# Mutating a minibinder against a bacterial DinB family protein

The target is a bacterial DinB family protein.

Target sequence: MTAQEHLVRLSDRNFQTLSQTVRAFPKDKLDWKPAPGSRSALDQLQEIATILEASGDMYKTYKLEFNPEDFGAWMERRQQYTDAEELLQMIEKVTASNNETIMGIPEEDLVKPFEMPWPGEFRVIDVLGYHPWNMAYHDAQINYIASMLETPGEE

Starting binder: GLKEILEDFSEDVLGEVKDPKLKEVLEDVFDDLEDVVDDYEDGNYEDDAELPKKITKVFNEAYETGGLNEDQEKQLYKVQTQFMIKVAKYLLR

The two are predicted to dock like this:
Amino acid sequence: MTAQEHLVRLSDRNFQTLSQTVRAFPKDKLDWKPAPGSRSALDQLQEIATILEASGDMYKTYKLEFNPEDFGAWMERRQQYTDAEELLQMIEKVTASNNETIMGIPEEDLVKPFEMPWPGEFRVIDVLGYHPWNMAYHDAQINYIASMLETPGEE
Amino acid sequence: GLKEILEDFSEDVLGEVKDPKLKEVLEDVFDDLEDVVDDYEDGNYEDDAELPKKITKVFNEAYETGGLNEDQEKQLYKVQTQFMIKVAKYLLR
């Protein structure tokens, strides 16, 4: 099994796990924030569904451009998506598209440097792994929010 | 929190910038950003998307009124970009 095949299998597994978490989540609490400055499940799903829109040509150039003026526009635009099933369908499409990218990258390119607009040493394979990581990261937080909602007598 | 991120960032930037005109503009930018961040942390925004928009507005005022030349504006844009990256990492945690 290649590293790329492994990332695809992991991405598909993490999408299925995220889907199960979201479908079990109480729909009337999707936008609830556990504390000031925290993020709701809805906010996190909106991010997963839309953050790769900013990728541009990064898998042709192995460089991510960050435009600060576009960040605010994205934060506002993603708010239109408030339905859990619609968000899951969007994330499913992103997962499929990212899997096509993973399988399309030449294997010899996986160890090549990828230029990020922030400090660190990144390789192509690290960036290809972002989406499956991001799904698992937020799945864990959404599960934690759900556990807070289920705590009896702690109003 | 975001306040500490701004304080650390502004200290680093002002310690490195030697251009007196750019430094003066940046001091005003960071003062305005303190108010923006304070309002955010006080819960005065109904929408988190207001934060990056207000940050962009502070920088846009500096481009329009700061009297900067082209090279100074490039340096200001680098600062804007670096700060917004920190804001993005904070908001998307």

All structures and binding effects described here come from computational predictions, not laboratory measurements.

## The binder's tail and third helix

What happens if the binder takes E to K at position 16, D to N at position 47 and L to N at position 92? E16 has no steady target contact, and D47 hydrogen-bonds to target Q79. L92 rests against target E47 and W74, its backbone bonded to R39.

Prediction: The ranking hardly moves, so the starting design remains the incumbent, the best so far and the basis of the next trial. Both asparagines preserve the old contacts, and N92 adds a hydrogen bond to target R78 without evident benefit.

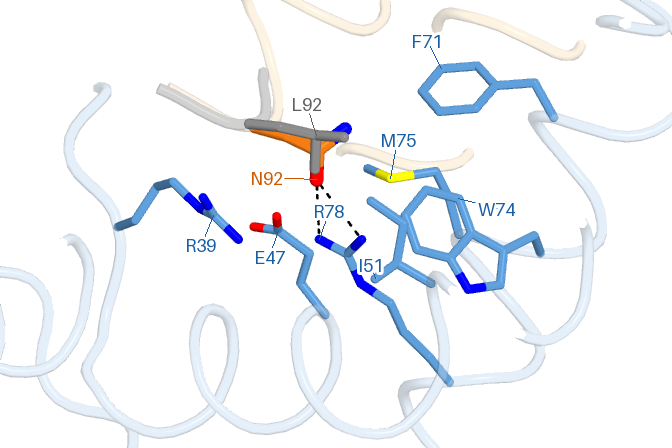
L to N at position 92 near target E47, W74 and R78, with the old side chain gray, the new orange and target residues blue. Throughout, dashed lines are the polar contacts of just the one model drawn; a bond that most other predictions lack is treated as absent in the text.

What about G to L at position 43, T to N at position 56 and N to T at position 69? Only T56 reaches the target, grazing P68 and E69.

Prediction: This design ranks higher and becomes the incumbent. N56 hydrogen-bonds to the backbone of target P68 and lies against E69, while binder Y45 picks up target K33, P36 and G37. Asparagine's longer reach may help, though this trial cannot separate the mutations.

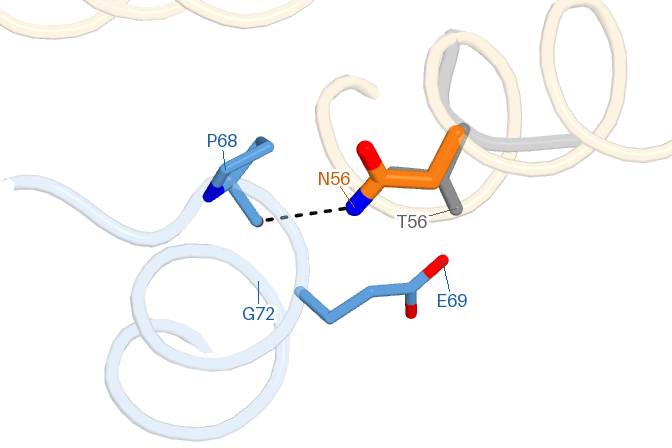
T to N at position 56, beside target P68 and E69.

## Around the target's F66 and F71

How does the binder fare with K to Y at position 53 and M to F at position 84? K53 forms a salt bridge with target E76, and M84 nestles among target F66, P68 and F71.

Prediction: Predicted affinity is far lower, and the pair is dropped. F84 keeps the same neighbors, but the salt bridge and binder Y45's contacts disappear. A rigid ring may fit less well than flexible methionine.

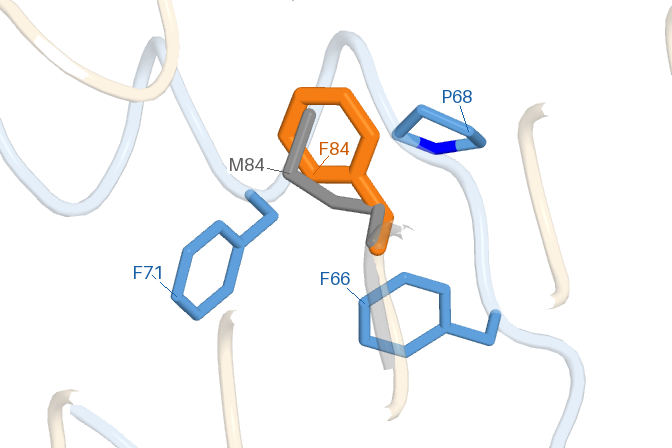
M to F at position 84, among target F66, P68 and F71.

What follows from P to V at position 52 and K to F at position 89? P52 touches target F71 and M75; K89 has no lasting partner.

Prediction: The pair is expected to help and joins the incumbent. V52 retains proline's contacts, and F89 meets target W118, plausibly burying more hydrophobic surface. Binder K53 loses its salt bridge, suggesting that it is dispensable.

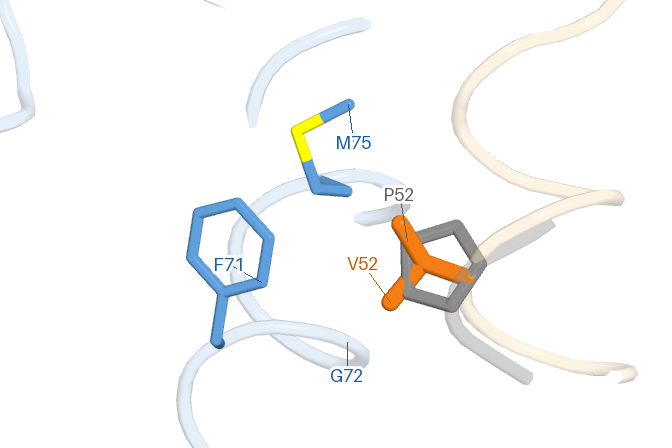
P to V at position 52, by target F71 and M75.

What of N to F at position 56, L to H at position 91 and R to K at position 93? N56 and R93 hydrogen-bond to the target backbone at P68 and G37, respectively. R93's backbone also bonds to target R39, while L91 skims target R39 and M75.

Prediction: The variant ranks lower and is discarded. H91 gains a hydrogen bond to target R78, but those at positions 56 and 93 vanish. Phenylalanine's side chain cannot replace asparagine's bond, which may contribute.

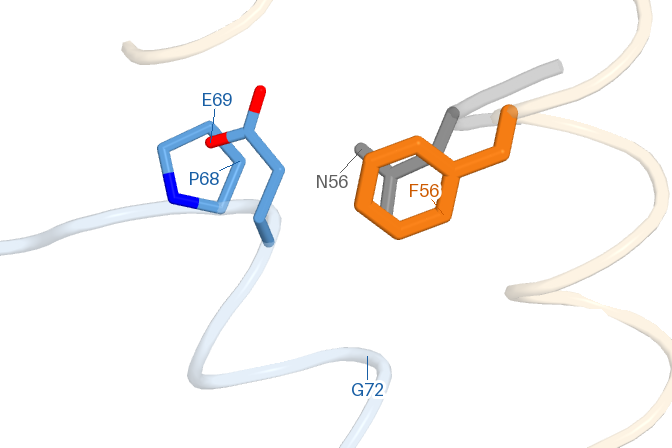
N to F at position 56, near target P68 and E69.

How about M to Y at position 84 with F to Y at position 89? M84 contacts target F66, P68 and F71, and F89 leans on target W118.

Prediction: This is expected to be a much weaker binder, so the incumbent stays. Y84 keeps its neighbors, but Y89 leaves W118 and binder N56 loses its hydrogen bond. Both aromatic replacements for M84 accompany large setbacks, hinting at a shape mismatch, although neither is tested alone.

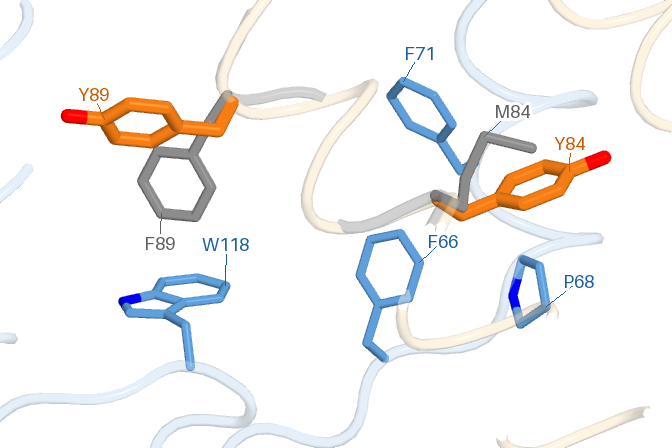
M to Y at position 84 and F to Y at position 89, with target F66, P68, F71 and W118.

## The binder's loops and fourth helix

What comes of Y to H at position 45 and R to K at position 93? Y45 lies against target P36 and G37, its backbone bonded to K33. R93 bonds to target G37 and R39.

Prediction: The mutations are predicted to be tolerated, but are not kept. H45 reproduces tyrosine's contacts, while K93 only brushes the target. R93's bonds therefore look optional, pointing toward position 56 or 91 in the earlier trial containing K93.

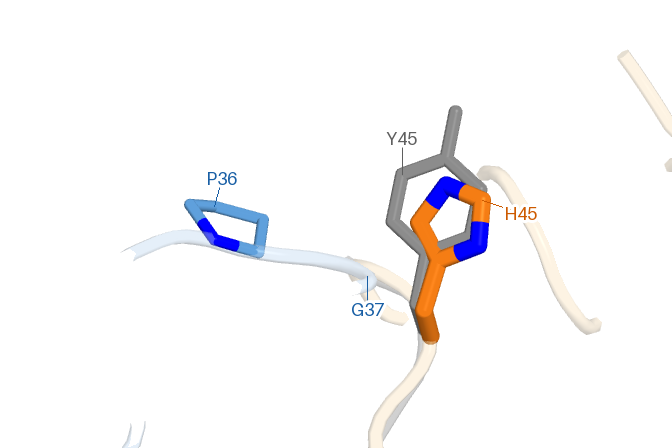
Y to H at position 45, beside target P36 and G37.

What if N to K at position 44 accompanies L to N at position 92? N44 touches target P36, and L92's side chain meets target E47, F71 and W74.

Prediction: Expected affinity is similar, and the incumbent stands. K44 loses P36, while N92 gives up F71 and again bonds to target R78. The polar gain may offset lost packing.

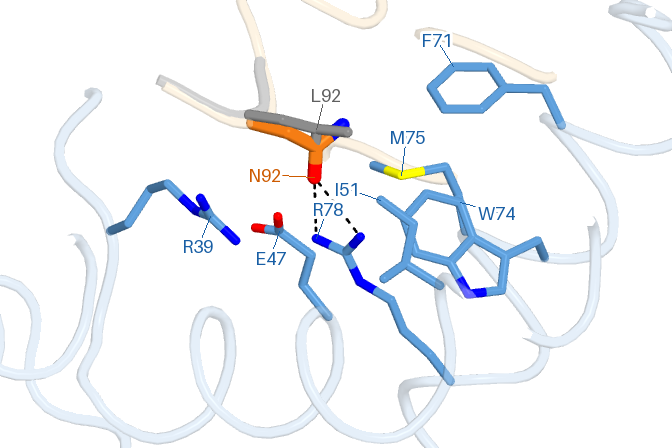
L to N at position 92, with target F71, W74 and R78.

How do N to R at position 60 and A to M at position 88 compare? N60 hydrogen-bonds to target E69; A88 sits against target F66 and F71.

Prediction: They rank about level with the incumbent, which remains. R60 forms a salt bridge with E69 and M88 extends to target W118, but binder L92 loses target F71. New contacts need not mean a net gain.

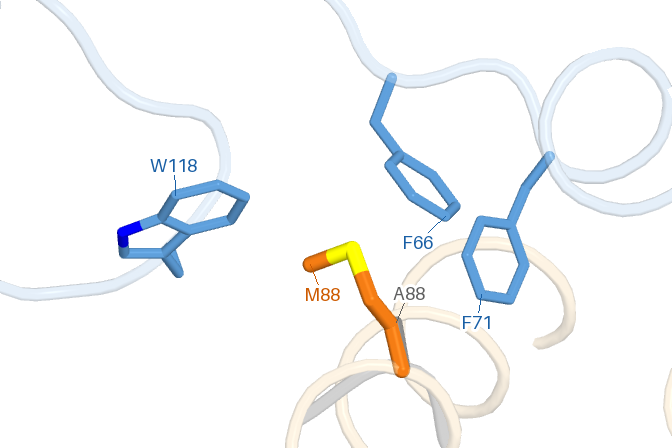
A to M at position 88, near target F66, F71 and W118.

What about N to K at position 44, T to N at position 69 and Y to R at position 77? N44 meets target P36, T69 has no steady partner, and Y77 rests on target P68.

Prediction: The ranking is essentially unchanged, and nothing carries forward. K44 loses its contact; R77 keeps P68 and pairs with target E69. Reverting position 69 shows no apparent cost, so it probably contributed little earlier.

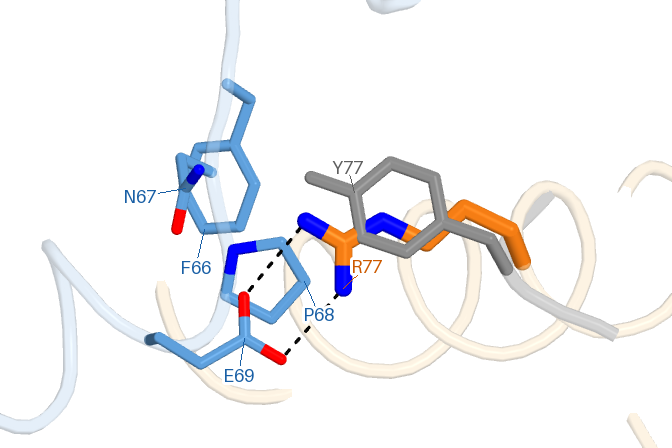
Y to R at position 77, by target P68 and E69.

What do E to K at position 46 and L to V at position 91 do? E46 grazes target K33, and L91 lightly touches target R39 and M75.

Prediction: They are expected to make little difference and are left out. K46 bonds to target K33 and P36 through its backbone, which requires no particular charge. V91 stays as peripheral as leucine.

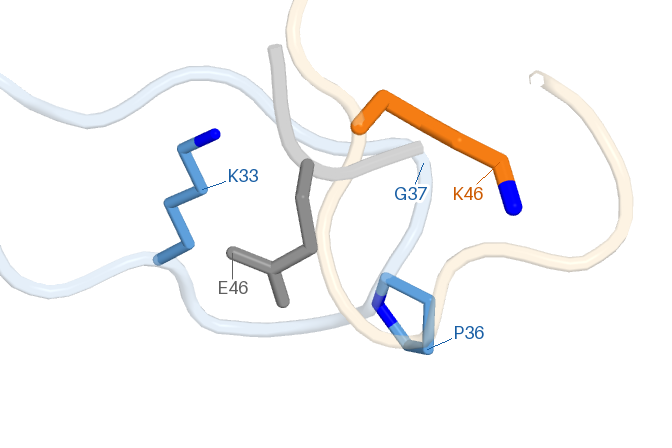
E to K at position 46, near target K33 and P36.

And N to L at position 44 with A to M at position 88? N44 contacts target P36, and A88 contacts target F66 and F71.

Prediction: Predicted affinity holds roughly steady, leaving the incumbent in place. L44 loses P36. Again M88 reaches target W118 as binder L92 loses F71, suggesting a trade between neighboring side chains.

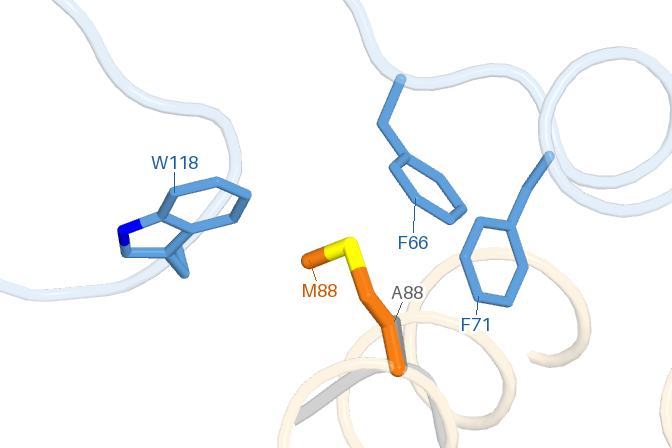
A to M at position 88, among target F66, F71 and W118.

What if N to L at position 44 comes instead with Y to D at position 77? The original residues touch target P36 and P68, respectively.

Prediction: The pair ranks about the same and is not adopted. Neither replacement holds a steady contact, so both original contacts appear expendable.

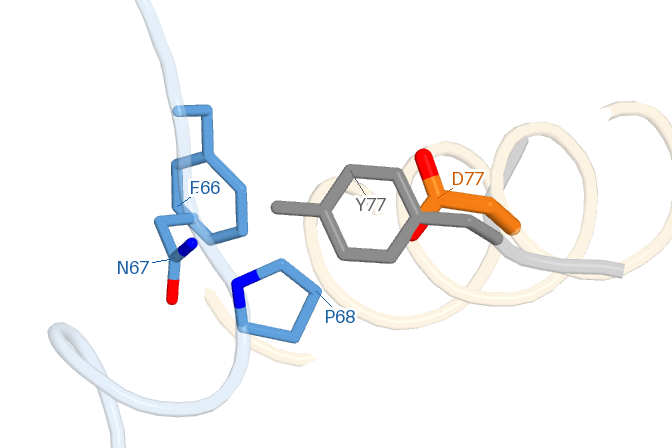
Y to D at position 77, beside target N67 and P68.

Where do D to N at position 47, Y to S at position 77 and F to K at position 89 lead? D47 now lacks a stable partner, Y77 touches target P68, and F89 touches target W118.

Prediction: The combination is predicted to be tolerated, without displacing the incumbent. N47 stays unengaged and S77 loses P68. K89 lies against W118 here, perhaps through its hydrocarbon stem, so a ring seems unnecessary.

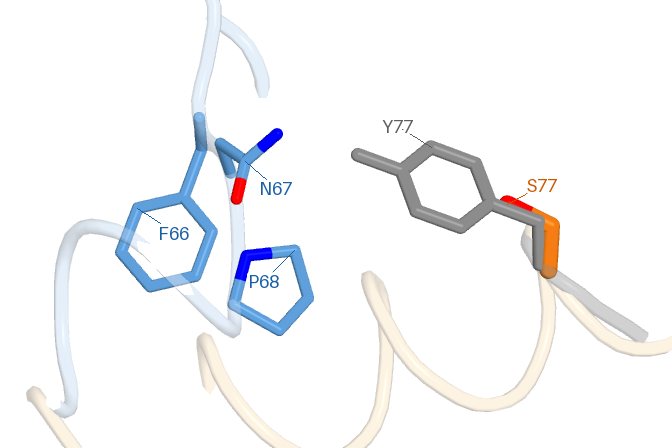
Y to S at position 77, near target N67 and P68.

## Along the target's F71, W74 and M75

What results from D to L at position 48, A to Y at position 88 and L to V at position 92? D48 sits near the like-charged target D43. A88 meets target F66 and F71, while L92 lies against target E47, F71 and W74.

Prediction: The set is predicted to be damaging and is dropped. L48 removes the charge pairing and touches target M75, Y88 adds target I51, W74 and W118, and V92 loses F71. These mostly favorable-looking contacts do not explain the decline, though tyrosine might crowd the site.

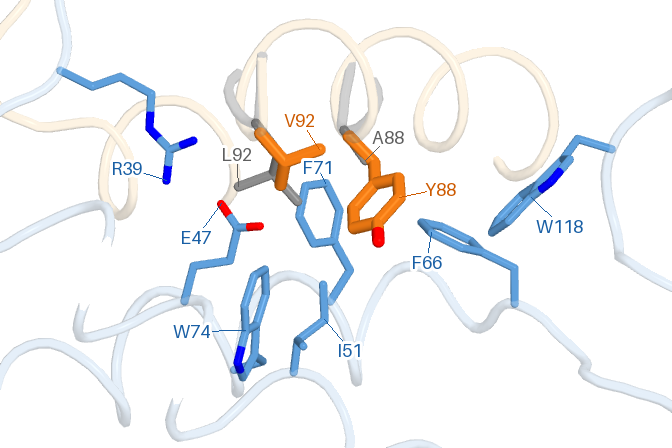
L to V at position 92 and A to Y at position 88, with target I51, F71, W74 and W118.

How do V to A at position 52 and Q to E at position 80 play out? V52 contacts target F71 and M75, and Q80 contacts target P68.

Prediction: The pair is expected to hurt, and the incumbent remains. A52 no longer reaches F71, while E80 keeps P68 but brings a negative charge near target E69. Lost packing, repulsion or both could be responsible.

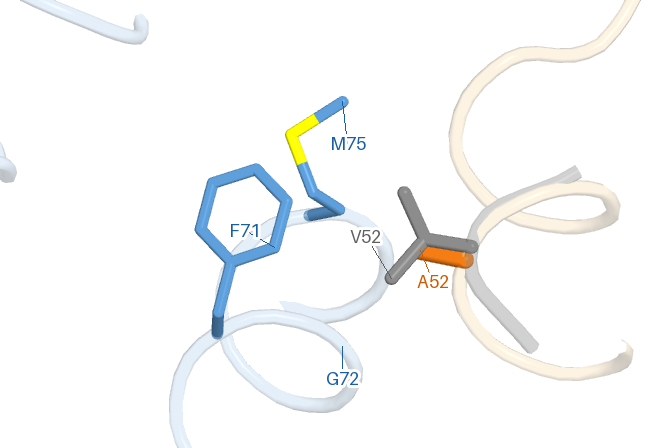
V to A at position 52, by target F71 and M75.

## What this target wants

The best design overall ranks higher than the start. It carries G to L at position 43, P to V at position 52, T to N at position 56, N to T at position 69 and K to F at position 89.

Final binder: GLKEILEDFSEDVLGEVKDPKLKEVLEDVFDDLEDVVDDYEDLNYEDDAELVKKINKVFNEAYETGGLTEDQEKQLYKVQTQFMIKVAFYLLR

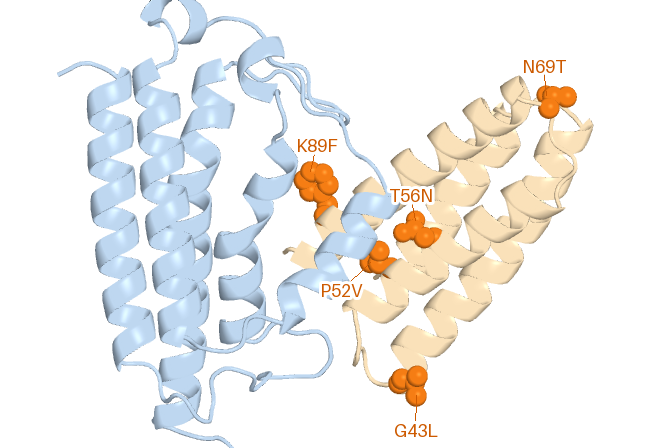
The final complex, with the target pale blue, the binder pale orange and side chains that differ from the start as orange spheres.

The predictions favor hydrophobic side chains of moderate size over the target's F66, P68, F71, M75 and W118. On the binder, that means valine at 52, flexible methionine at 84, the unvaried isoleucine at 85, and alanine or methionine at 88. They also favor a side chain at 89 that reaches target W118, and asparagine at 56 to hydrogen-bond with the backbone of target P68. Binder positions 44, 45, 77 and 93 appear more forgiving.

The predictions argue against aromatic rings at binder positions 84 especially, 56 and 88, and against shrinking 52 while making 80 acidic. Because the mutations come in groups, each preference remains an inference.